Engineer: The target is an exonuclease domain-containing protein from Periweissella, possibly just one domain. Its site spans a strand and nearby helices and loops, facing a 78-residue minibinder.

Target: MLDFVALDFEFGLHMNDRISIVEIGMQKVVGGKLVDNWQTLVNPESKLDGYASDNIHHIYASDVLFAPTFATIWPQIIAFVGDLPLVVHGVKNEQHAIITNCHFYDLPLQAFKYIDTLTLAKKLLPDLPKYNVNYLADYFKLPMTADHAALDDAQLTAQVLVAMQTKYGTDVISKIIK

Starting binder: DDDDDEDEEERRRNRRERKEMYKKVKALGDELEKEGLTVLFMVQRVTDEKGRRLTRVKVFADGQLIEVLSAPISSSSQ

Computed backbone of the complex, before any changes:
């Protein structure tokens, strides 16, 4: 089975091409097992989006006041991921957020290898009515929580990729990723 | 109703507890910085064994975890 780190962000305000980050969750998987995780709220150093706070992630300015900035945690993210691929359900926003926050803080980019579980699901299961991570988790009969903190979603994404490998075989998954 | 009043009182208590926690976090961080230590906070949203949602602040000084503070996030006003 593939070894990997599943990642999810919660986002703050998108302004001046920067997608600010207010939470990160990462779940490491080795040999098909969830072995280690890493999470924190993030101080975006910008205003929050009131709609997103009220309706999406429920993170408010007082919650992130003492949280570390992206600049502070970037070395820790690099160390946690190591040489493993990053797994994201719909990579576009996470890739853009990493790039634009590295630019904002003048940090070196890392050449992460990405696996997009949204793209995989569409190729493996082309006739599903939905492809969000909750629908896929239900499809694979995976346990779900009602909470949508970044770590919960990263863990669910990790379990979806494990389930895909169990059902279709790791070799099939690896061929599609290429 | 009496149930609504109790829920609102719990929300007010939770907000007070969070405010007190952040005062302690700031005071501890300021004290450690005065001692010349590099302070890092990690702030997490967790669920305790009773199903309550909490904010948990881990305080690191020169890379060593020295304190953990928690307060209810709240809103389990149900």

Analyst: All structures and binding changes here are computed predictions, not observations.

Engineer: In the binder's first strand, Phe41 rests on target Phe66, while Arg45 salt-bridges target Glu23, hydrogen-bonds to His57's backbone and touches Leu41, Ile59 and Ala149. With p.Phe41Trp and p.Arg45Glu, would binding remain the same?

Analyst: No, predicted binding falls sharply, and no reliable pose emerges. Glutamate may repel target Glu23, though the bulkier tryptophan could also contribute.

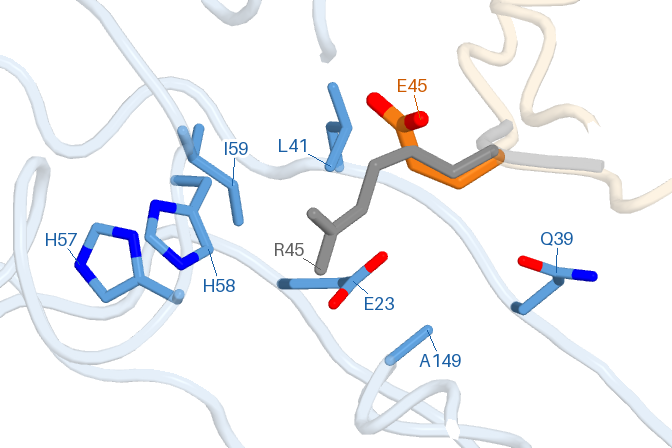
p.Arg45Glu overlaid on the earlier pose near target Glu23 and His57, with the old side chain gray, the new orange and target residues blue. Only one of the repeated predictions is pictured each time, with dashes for its possible hydrogen bonds; the discussion ignores those that don't recur across predictions.

Engineer: Binder Met42 lies against target Trp38 and Thr40; binder Ser70 has no lasting contact. Would p.Met42Trp with p.Ser70Lys bind less well?

Analyst: Yes, less well in the prediction. Tryptophan keeps both partners and adds target Pro68, Ile73 and Gln76, so the contacts don't explain the decline.

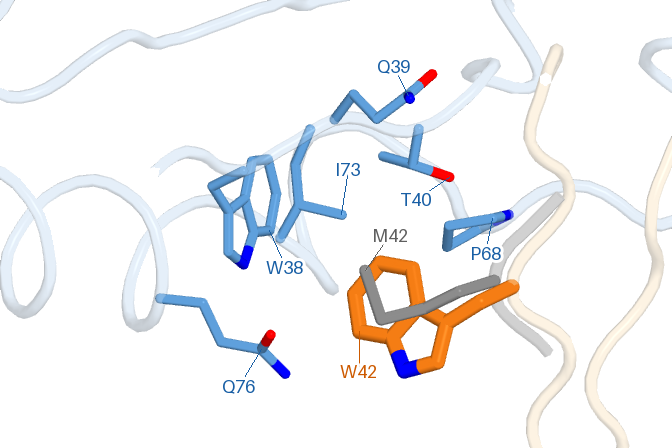
p.Met42Trp among target Trp38, Thr40, Pro68, Ile73 and Gln76.

Engineer: Binder Thr55, in the second strand, and Ser76, in the tail, lack steady contacts. Which way do p.Thr55Ile and p.Ser76Lys shift affinity?

Analyst: Upward, as modelled. This mutant becomes the reference, the best design so far, on which further mutations build. Isoleucine grazes target Leu41 and Asp63, while lysine finds no steady partner; neither clearly explains the gain.

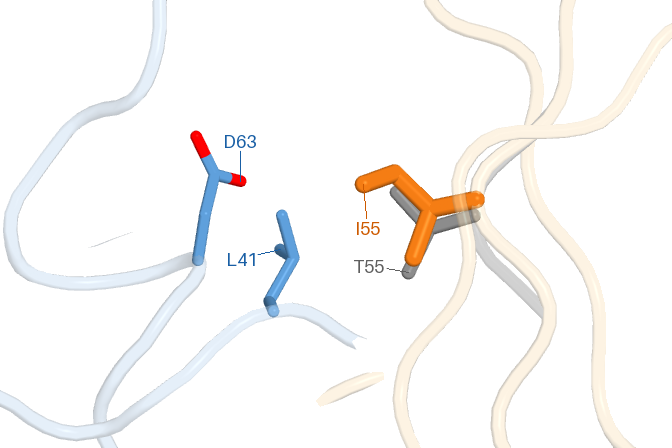
p.Thr55Ile beside target Leu41 and Asp63.

Engineer: Arg18, in the binder's helix, salt-bridges target Asp63; Ser77, in its tail, brushes target Asp147. After p.Arg18Leu and p.Ser77Asp, does it attach better?

Analyst: No, it is predicted to attach far less well. The pose shifts, with leucine just reaching target Ser62 and aspartate Tyr60. Losing the bridge while adding negative charge near an acidic surface may be responsible.

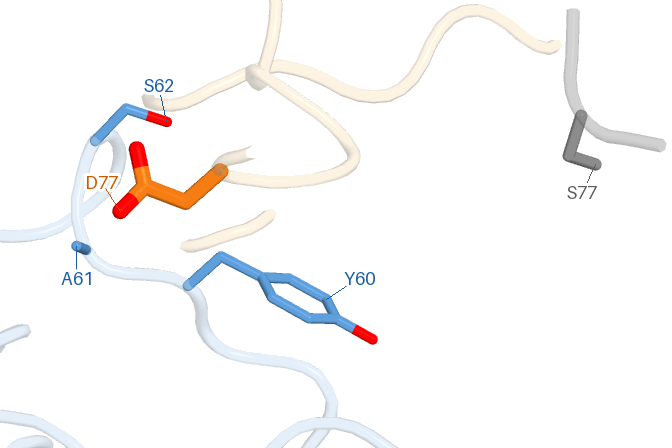
p.Ser77Asp near target Tyr60 and Ser62, with the old binder overlaid on the new pose.

Engineer: The binder's helical Tyr22 contacts target Ser62 and Phe66 and hydrogen-bonds to Asp63; binder Arg45 pairs with target Glu23. Do p.Tyr22Glu and p.Arg45Phe destabilize the association?

Analyst: Yes, the modelled association is much less stable. In a shifted pose, glutamate retains only target Phe66, and phenylalanine meets Leu41 and Asp63. The lost polar bonds probably matter.

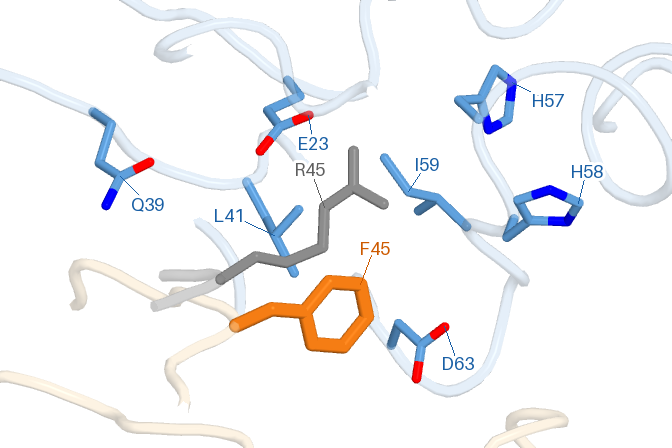
p.Arg45Phe with target Glu23, Leu41, His57 and Asp63.

Engineer: Binder Met42 covers target Trp38 and Thr40, and binder Arg45 holds target Glu23 and His57. If p.Met42Tyr and p.Arg45Phe are the only differences from the reference, is binding unchanged?

Analyst: No, computed binding drops greatly. The binder sits differently, with tyrosine unengaged and phenylalanine against target Glu45, Ser46 and Lys47. Arginine may help fix the pose, though it never changes alone.

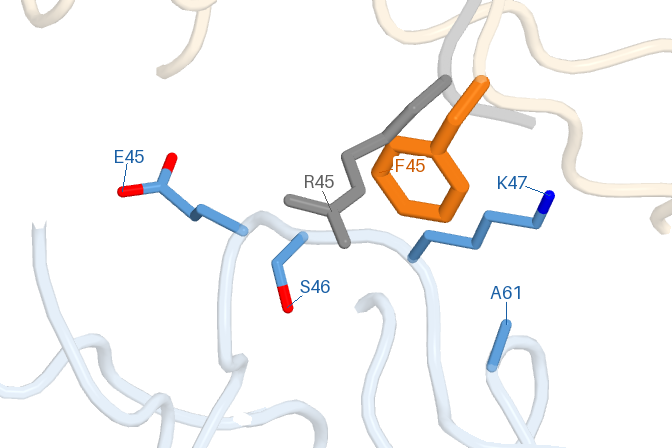
p.Arg45Phe near target Glu45, Ser46 and Lys47, with the old binder overlaid on the new pose.

Engineer: Binder Tyr22 touches target Ser62, Asp63 and Phe66; Ile73, in the binder's tail, has no regular partner. Would p.Tyr22His with p.Ile73Ala bind less well?

Analyst: No, it is predicted to bind better and becomes the reference. Histidine hydrogen-bonds to target Ser62's backbone and nestles against Leu65 and Phe66, while alanine skims Asp63. Binder Ile55 now presses on target Asp63, and binder Ser74 engages target Tyr60 and Ser62, although bonds to target Gln39 and Asp147 disappear. The smaller residues may let helix and tail settle closer.

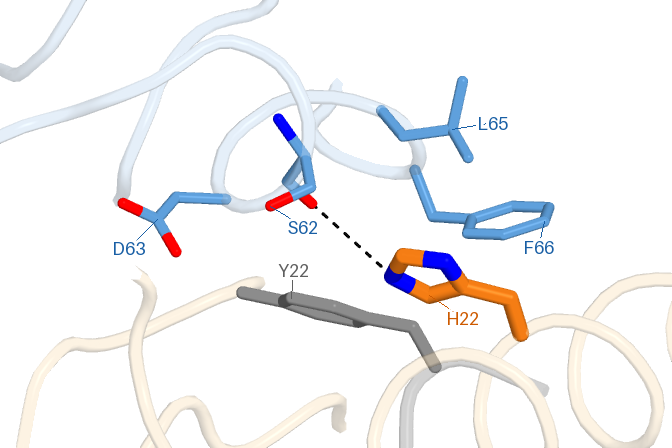
p.Tyr22His beside target Ser62, Asp63, Leu65 and Phe66.

Engineer: Binder Phe41 meets target Phe66, and binder Met42 meets target Trp38 and Thr40. Predict how p.Phe41Leu and p.Met42Asp shift affinity.

Analyst: Steeply downward, in the prediction. Leucine leaves Phe66 and makes a backbone hydrogen bond with target Trp38; aspartate scarcely reaches Trp38 and Gln39. Binder Val25 also loses target Phe66, suggesting disrupted hydrophobic packing.

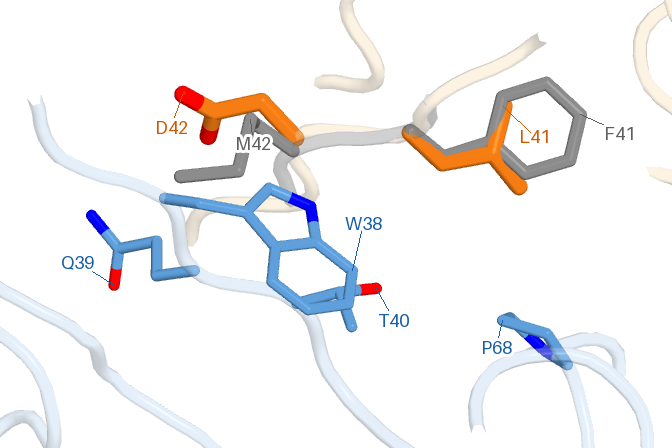
p.Met42Asp and p.Phe41Leu near target Trp38, Gln39 and Thr40, with the old binder overlaid on the new pose.

Engineer: In the binder's helix, Arg18 now only brushes target Ser62, and Val25 leans on target Phe66. Do p.Arg18Asn and p.Val25Ile improve attachment?

Analyst: No, predicted attachment is far weaker. Asparagine has no steady contact, isoleucine keeps Phe66, and binder His22 loses target Leu65. Asparagine may suit the helix poorly, but these small contact changes hardly explain the drop.

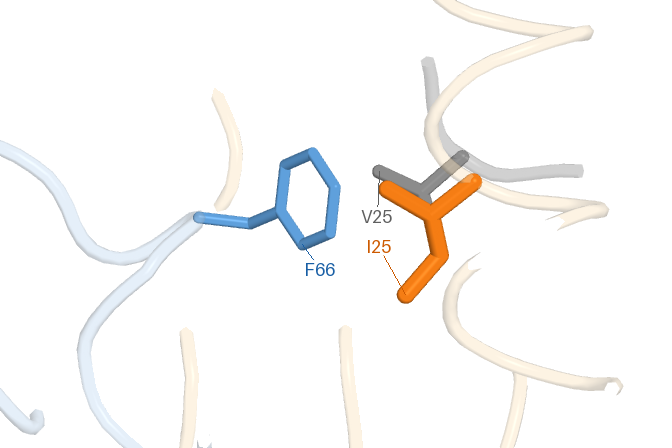
p.Val25Ile beside target Phe66.

Engineer: Binder Val25 touches target Phe66; binder Ser74 rests on target Tyr60 and hydrogen-bonds to Ser62 and Asp63. Do p.Val25Leu and p.Ser74Ala make the association less stable?

Analyst: No, computed stability rises, making this the reference. Leucine retains target Phe66; alanine keeps Tyr60 and a backbone hydrogen bond to Asp63, giving up serine's side-chain bonds. Leucine favors helices more than valine or isoleucine does, which may help, but neither mutation is isolated.

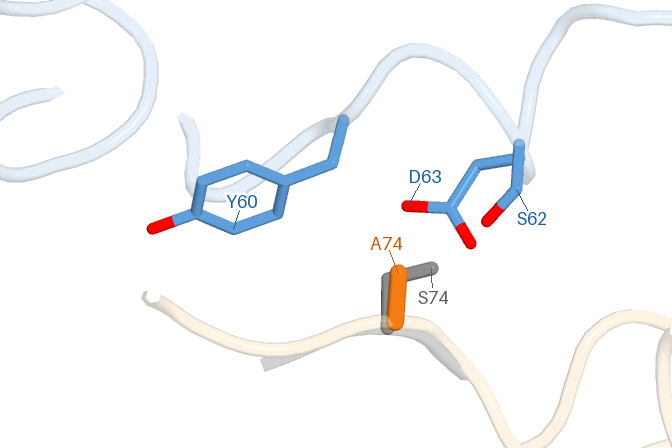
p.Ser74Ala with target Tyr60, Ser62 and Asp63.

Engineer: Binder Phe41 sits against target Phe66, and binder Ile55 against target Asp63. With p.Phe41Met and p.Ile55His, would binding stay level?

Analyst: No, it is expected to decrease. Methionine still touches Phe66, histidine adds a hydrogen bond to Asp63, and binder Arg53 regains its salt bridge with target Asp147. Losing aromatic packing may outweigh those additions.

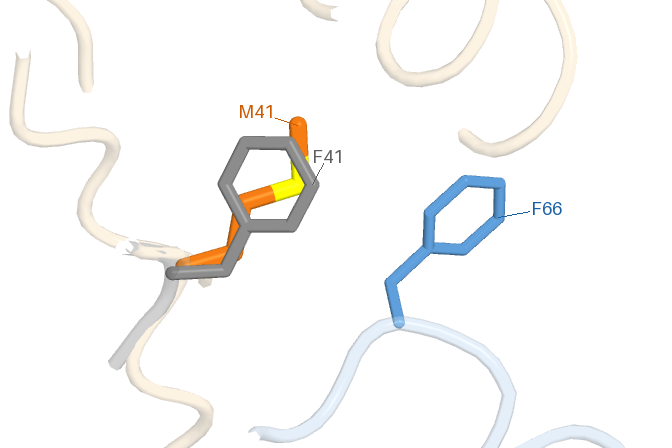
p.Phe41Met beside target Phe66.

Engineer: In the binder's strands, Gln44 lies on target Gln39 and Arg56 lacks a steady partner. Would p.Gln44Asn with p.Arg56Lys bind less well?

Analyst: No, about as well by prediction, so the reference stays. Lysine remains unengaged, and asparagine adds a hydrogen bond to Gln39's backbone, perhaps merely replacing one with water.

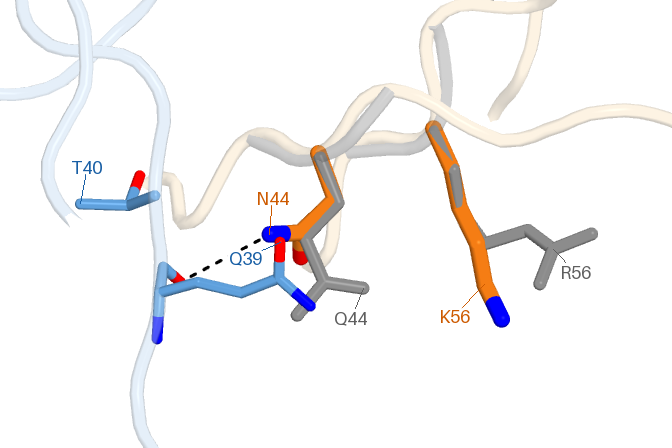
p.Gln44Asn and p.Arg56Lys with target Gln39 and Thr40.

Engineer: Binder Gln44 contacts target Gln39, and Ser75, in the binder's tail, grazes target Tyr60. Which way do p.Gln44Asn and p.Ser75Thr move affinity?

Analyst: Neither way; predicted affinity is about unchanged. Asparagine makes the same bond, and threonine's touch on Tyr60 is probably too light to matter.

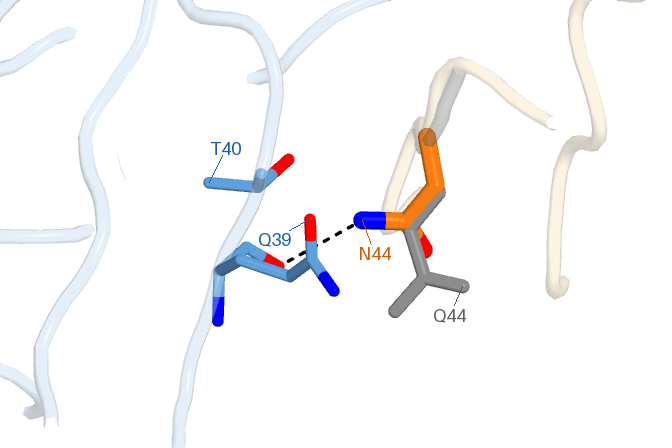
p.Gln44Asn beside target Gln39 and Thr40.

Engineer: Glu8, early in the binder's helix, has no lasting contact; binder Ser75 skims target Tyr60. After p.Glu8Pro and p.Ser75Thr, is attachment better?

Analyst: No, it is modelled about as before, with similar contacts. Proline can break helices but is perhaps tolerated here, outside the interface.

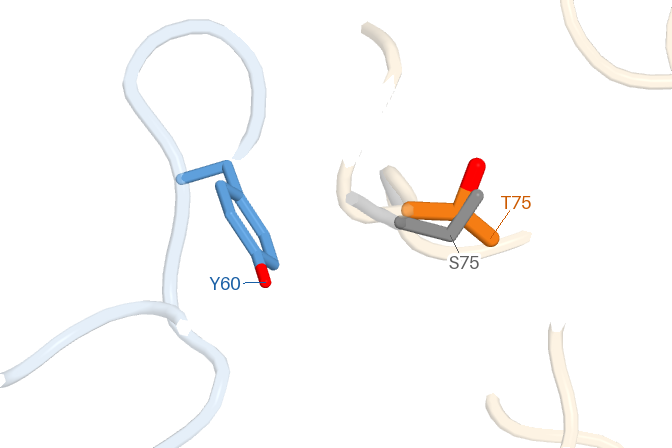
p.Ser75Thr beside target Tyr60.

Engineer: Binder Gln44 touches target Gln39, while Lys50, in a binder loop, holds nothing steadily. Do p.Gln44Asn and p.Lys50Asn destabilize the complex?

Analyst: No, computed stability is about the same. The loop residue stays free, and the bond to Gln39's backbone again brings no evident benefit.

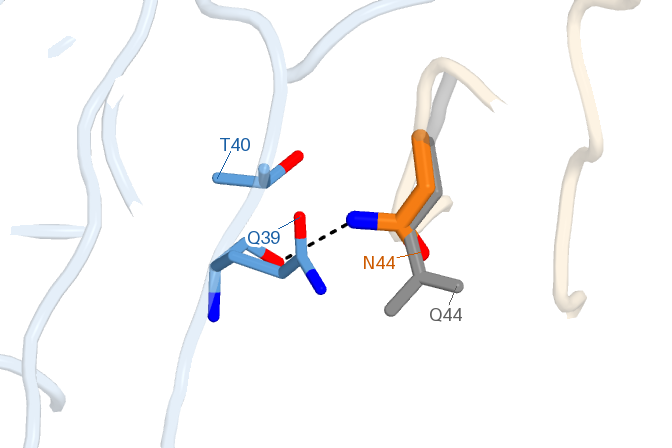
p.Gln44Asn near target Gln39 and Thr40.

Engineer: Binder His22 bonds to target Ser62 and touches Leu65 and Phe66; binder Ser75 brushes target Tyr60. With p.His22Tyr and p.Ser75Phe, is the binder less sticky?

Analyst: Yes, less sticky in the prediction. Tyrosine keeps histidine's contacts, phenylalanine loses Tyr60, and binder Arg18 gains a hydrogen bond to target Ser62. These contacts leave the cause unclear.

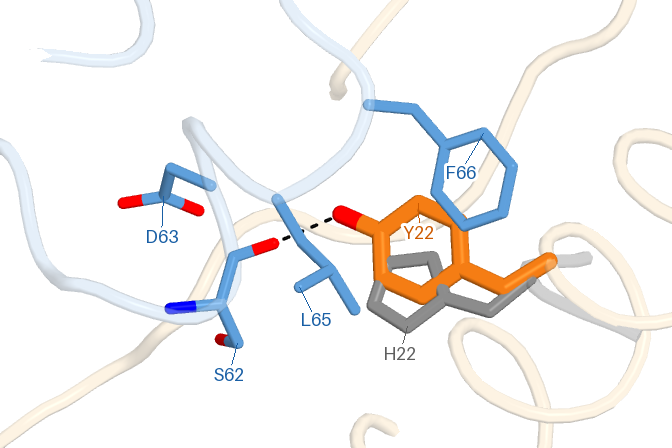
p.His22Tyr with target Ser62, Asp63, Leu65 and Phe66.

Engineer: Binder His22 bonds to target Ser62, and binder Lys76 now salt-bridges target Asp54. With p.His22Ile and p.Lys76Ile, would binding remain the same?

Analyst: No, predicted binding falls greatly. Binder Ile22 keeps target Leu65 and Phe66, binder Ile76 disengages, and binder Lys26 loses Phe66. Isoleucine's side chain can form neither polar bond, which plausibly explains the loss.

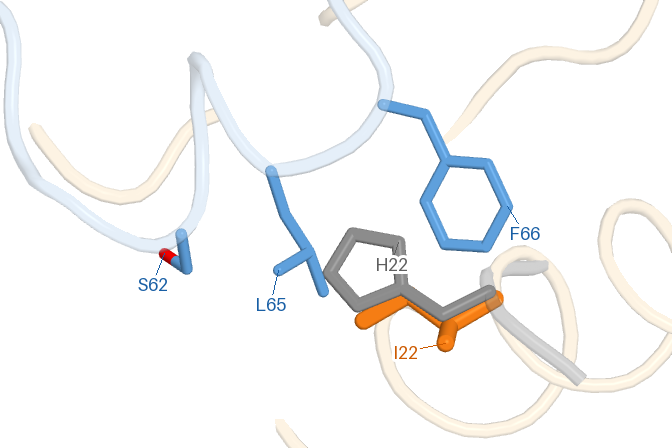
p.His22Ile beside target Ser62, Leu65 and Phe66.

Engineer: Which design is best overall?

Analyst: The one carrying p.Tyr22His, p.Val25Leu, p.Thr55Ile, p.Ile73Ala, p.Ser74Ala and p.Ser76Lys. It is predicted to bind far better than the start, with a confidently modelled interface.

Final binder: DDDDDEDEEERRRNRRERKEMHKKLKALGDELEKEGLTVLFMVQRVTDEKGRRLIRVKVFADGQLIEVLSAPAASKSQ

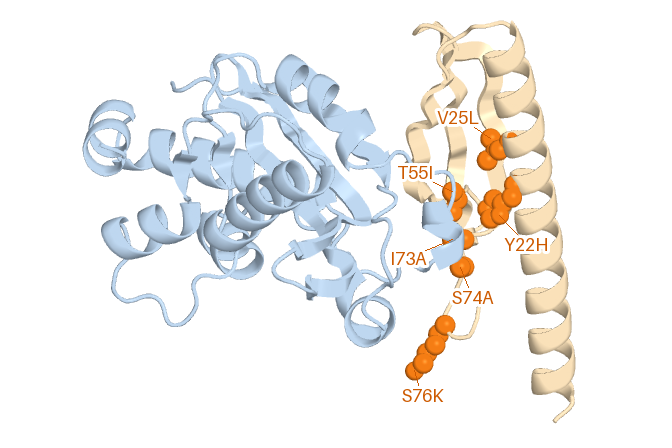
The final complex, with the target pale blue, the binder pale orange and side chains differing from the start as orange spheres.

Engineer: What does this target want from a binder?

Analyst: The predictions favor surrounding target Phe66 with binder His22, Leu25, Lys26 and an aromatic Phe41, with the histidine also bonding to target Ser62. Along the binder's first strand, they favor flexible, nonpolar Met42 against target Trp38, Val43 pairing backbones with target Leu41, and positive Arg45 facing target Glu23. Binder Ile55 and small Ala74 meet target Asp63, while positive Lys76 reaches target Asp54.

The predictions disfavor replacing binder Phe41, Arg45 or Arg18, putting aromatic or acidic residues at position 42, and removing the polar bonds at 22 and 76. Because the mutations come in pairs, each preference is an inference, and extra contacts alone do not ensure better predicted binding.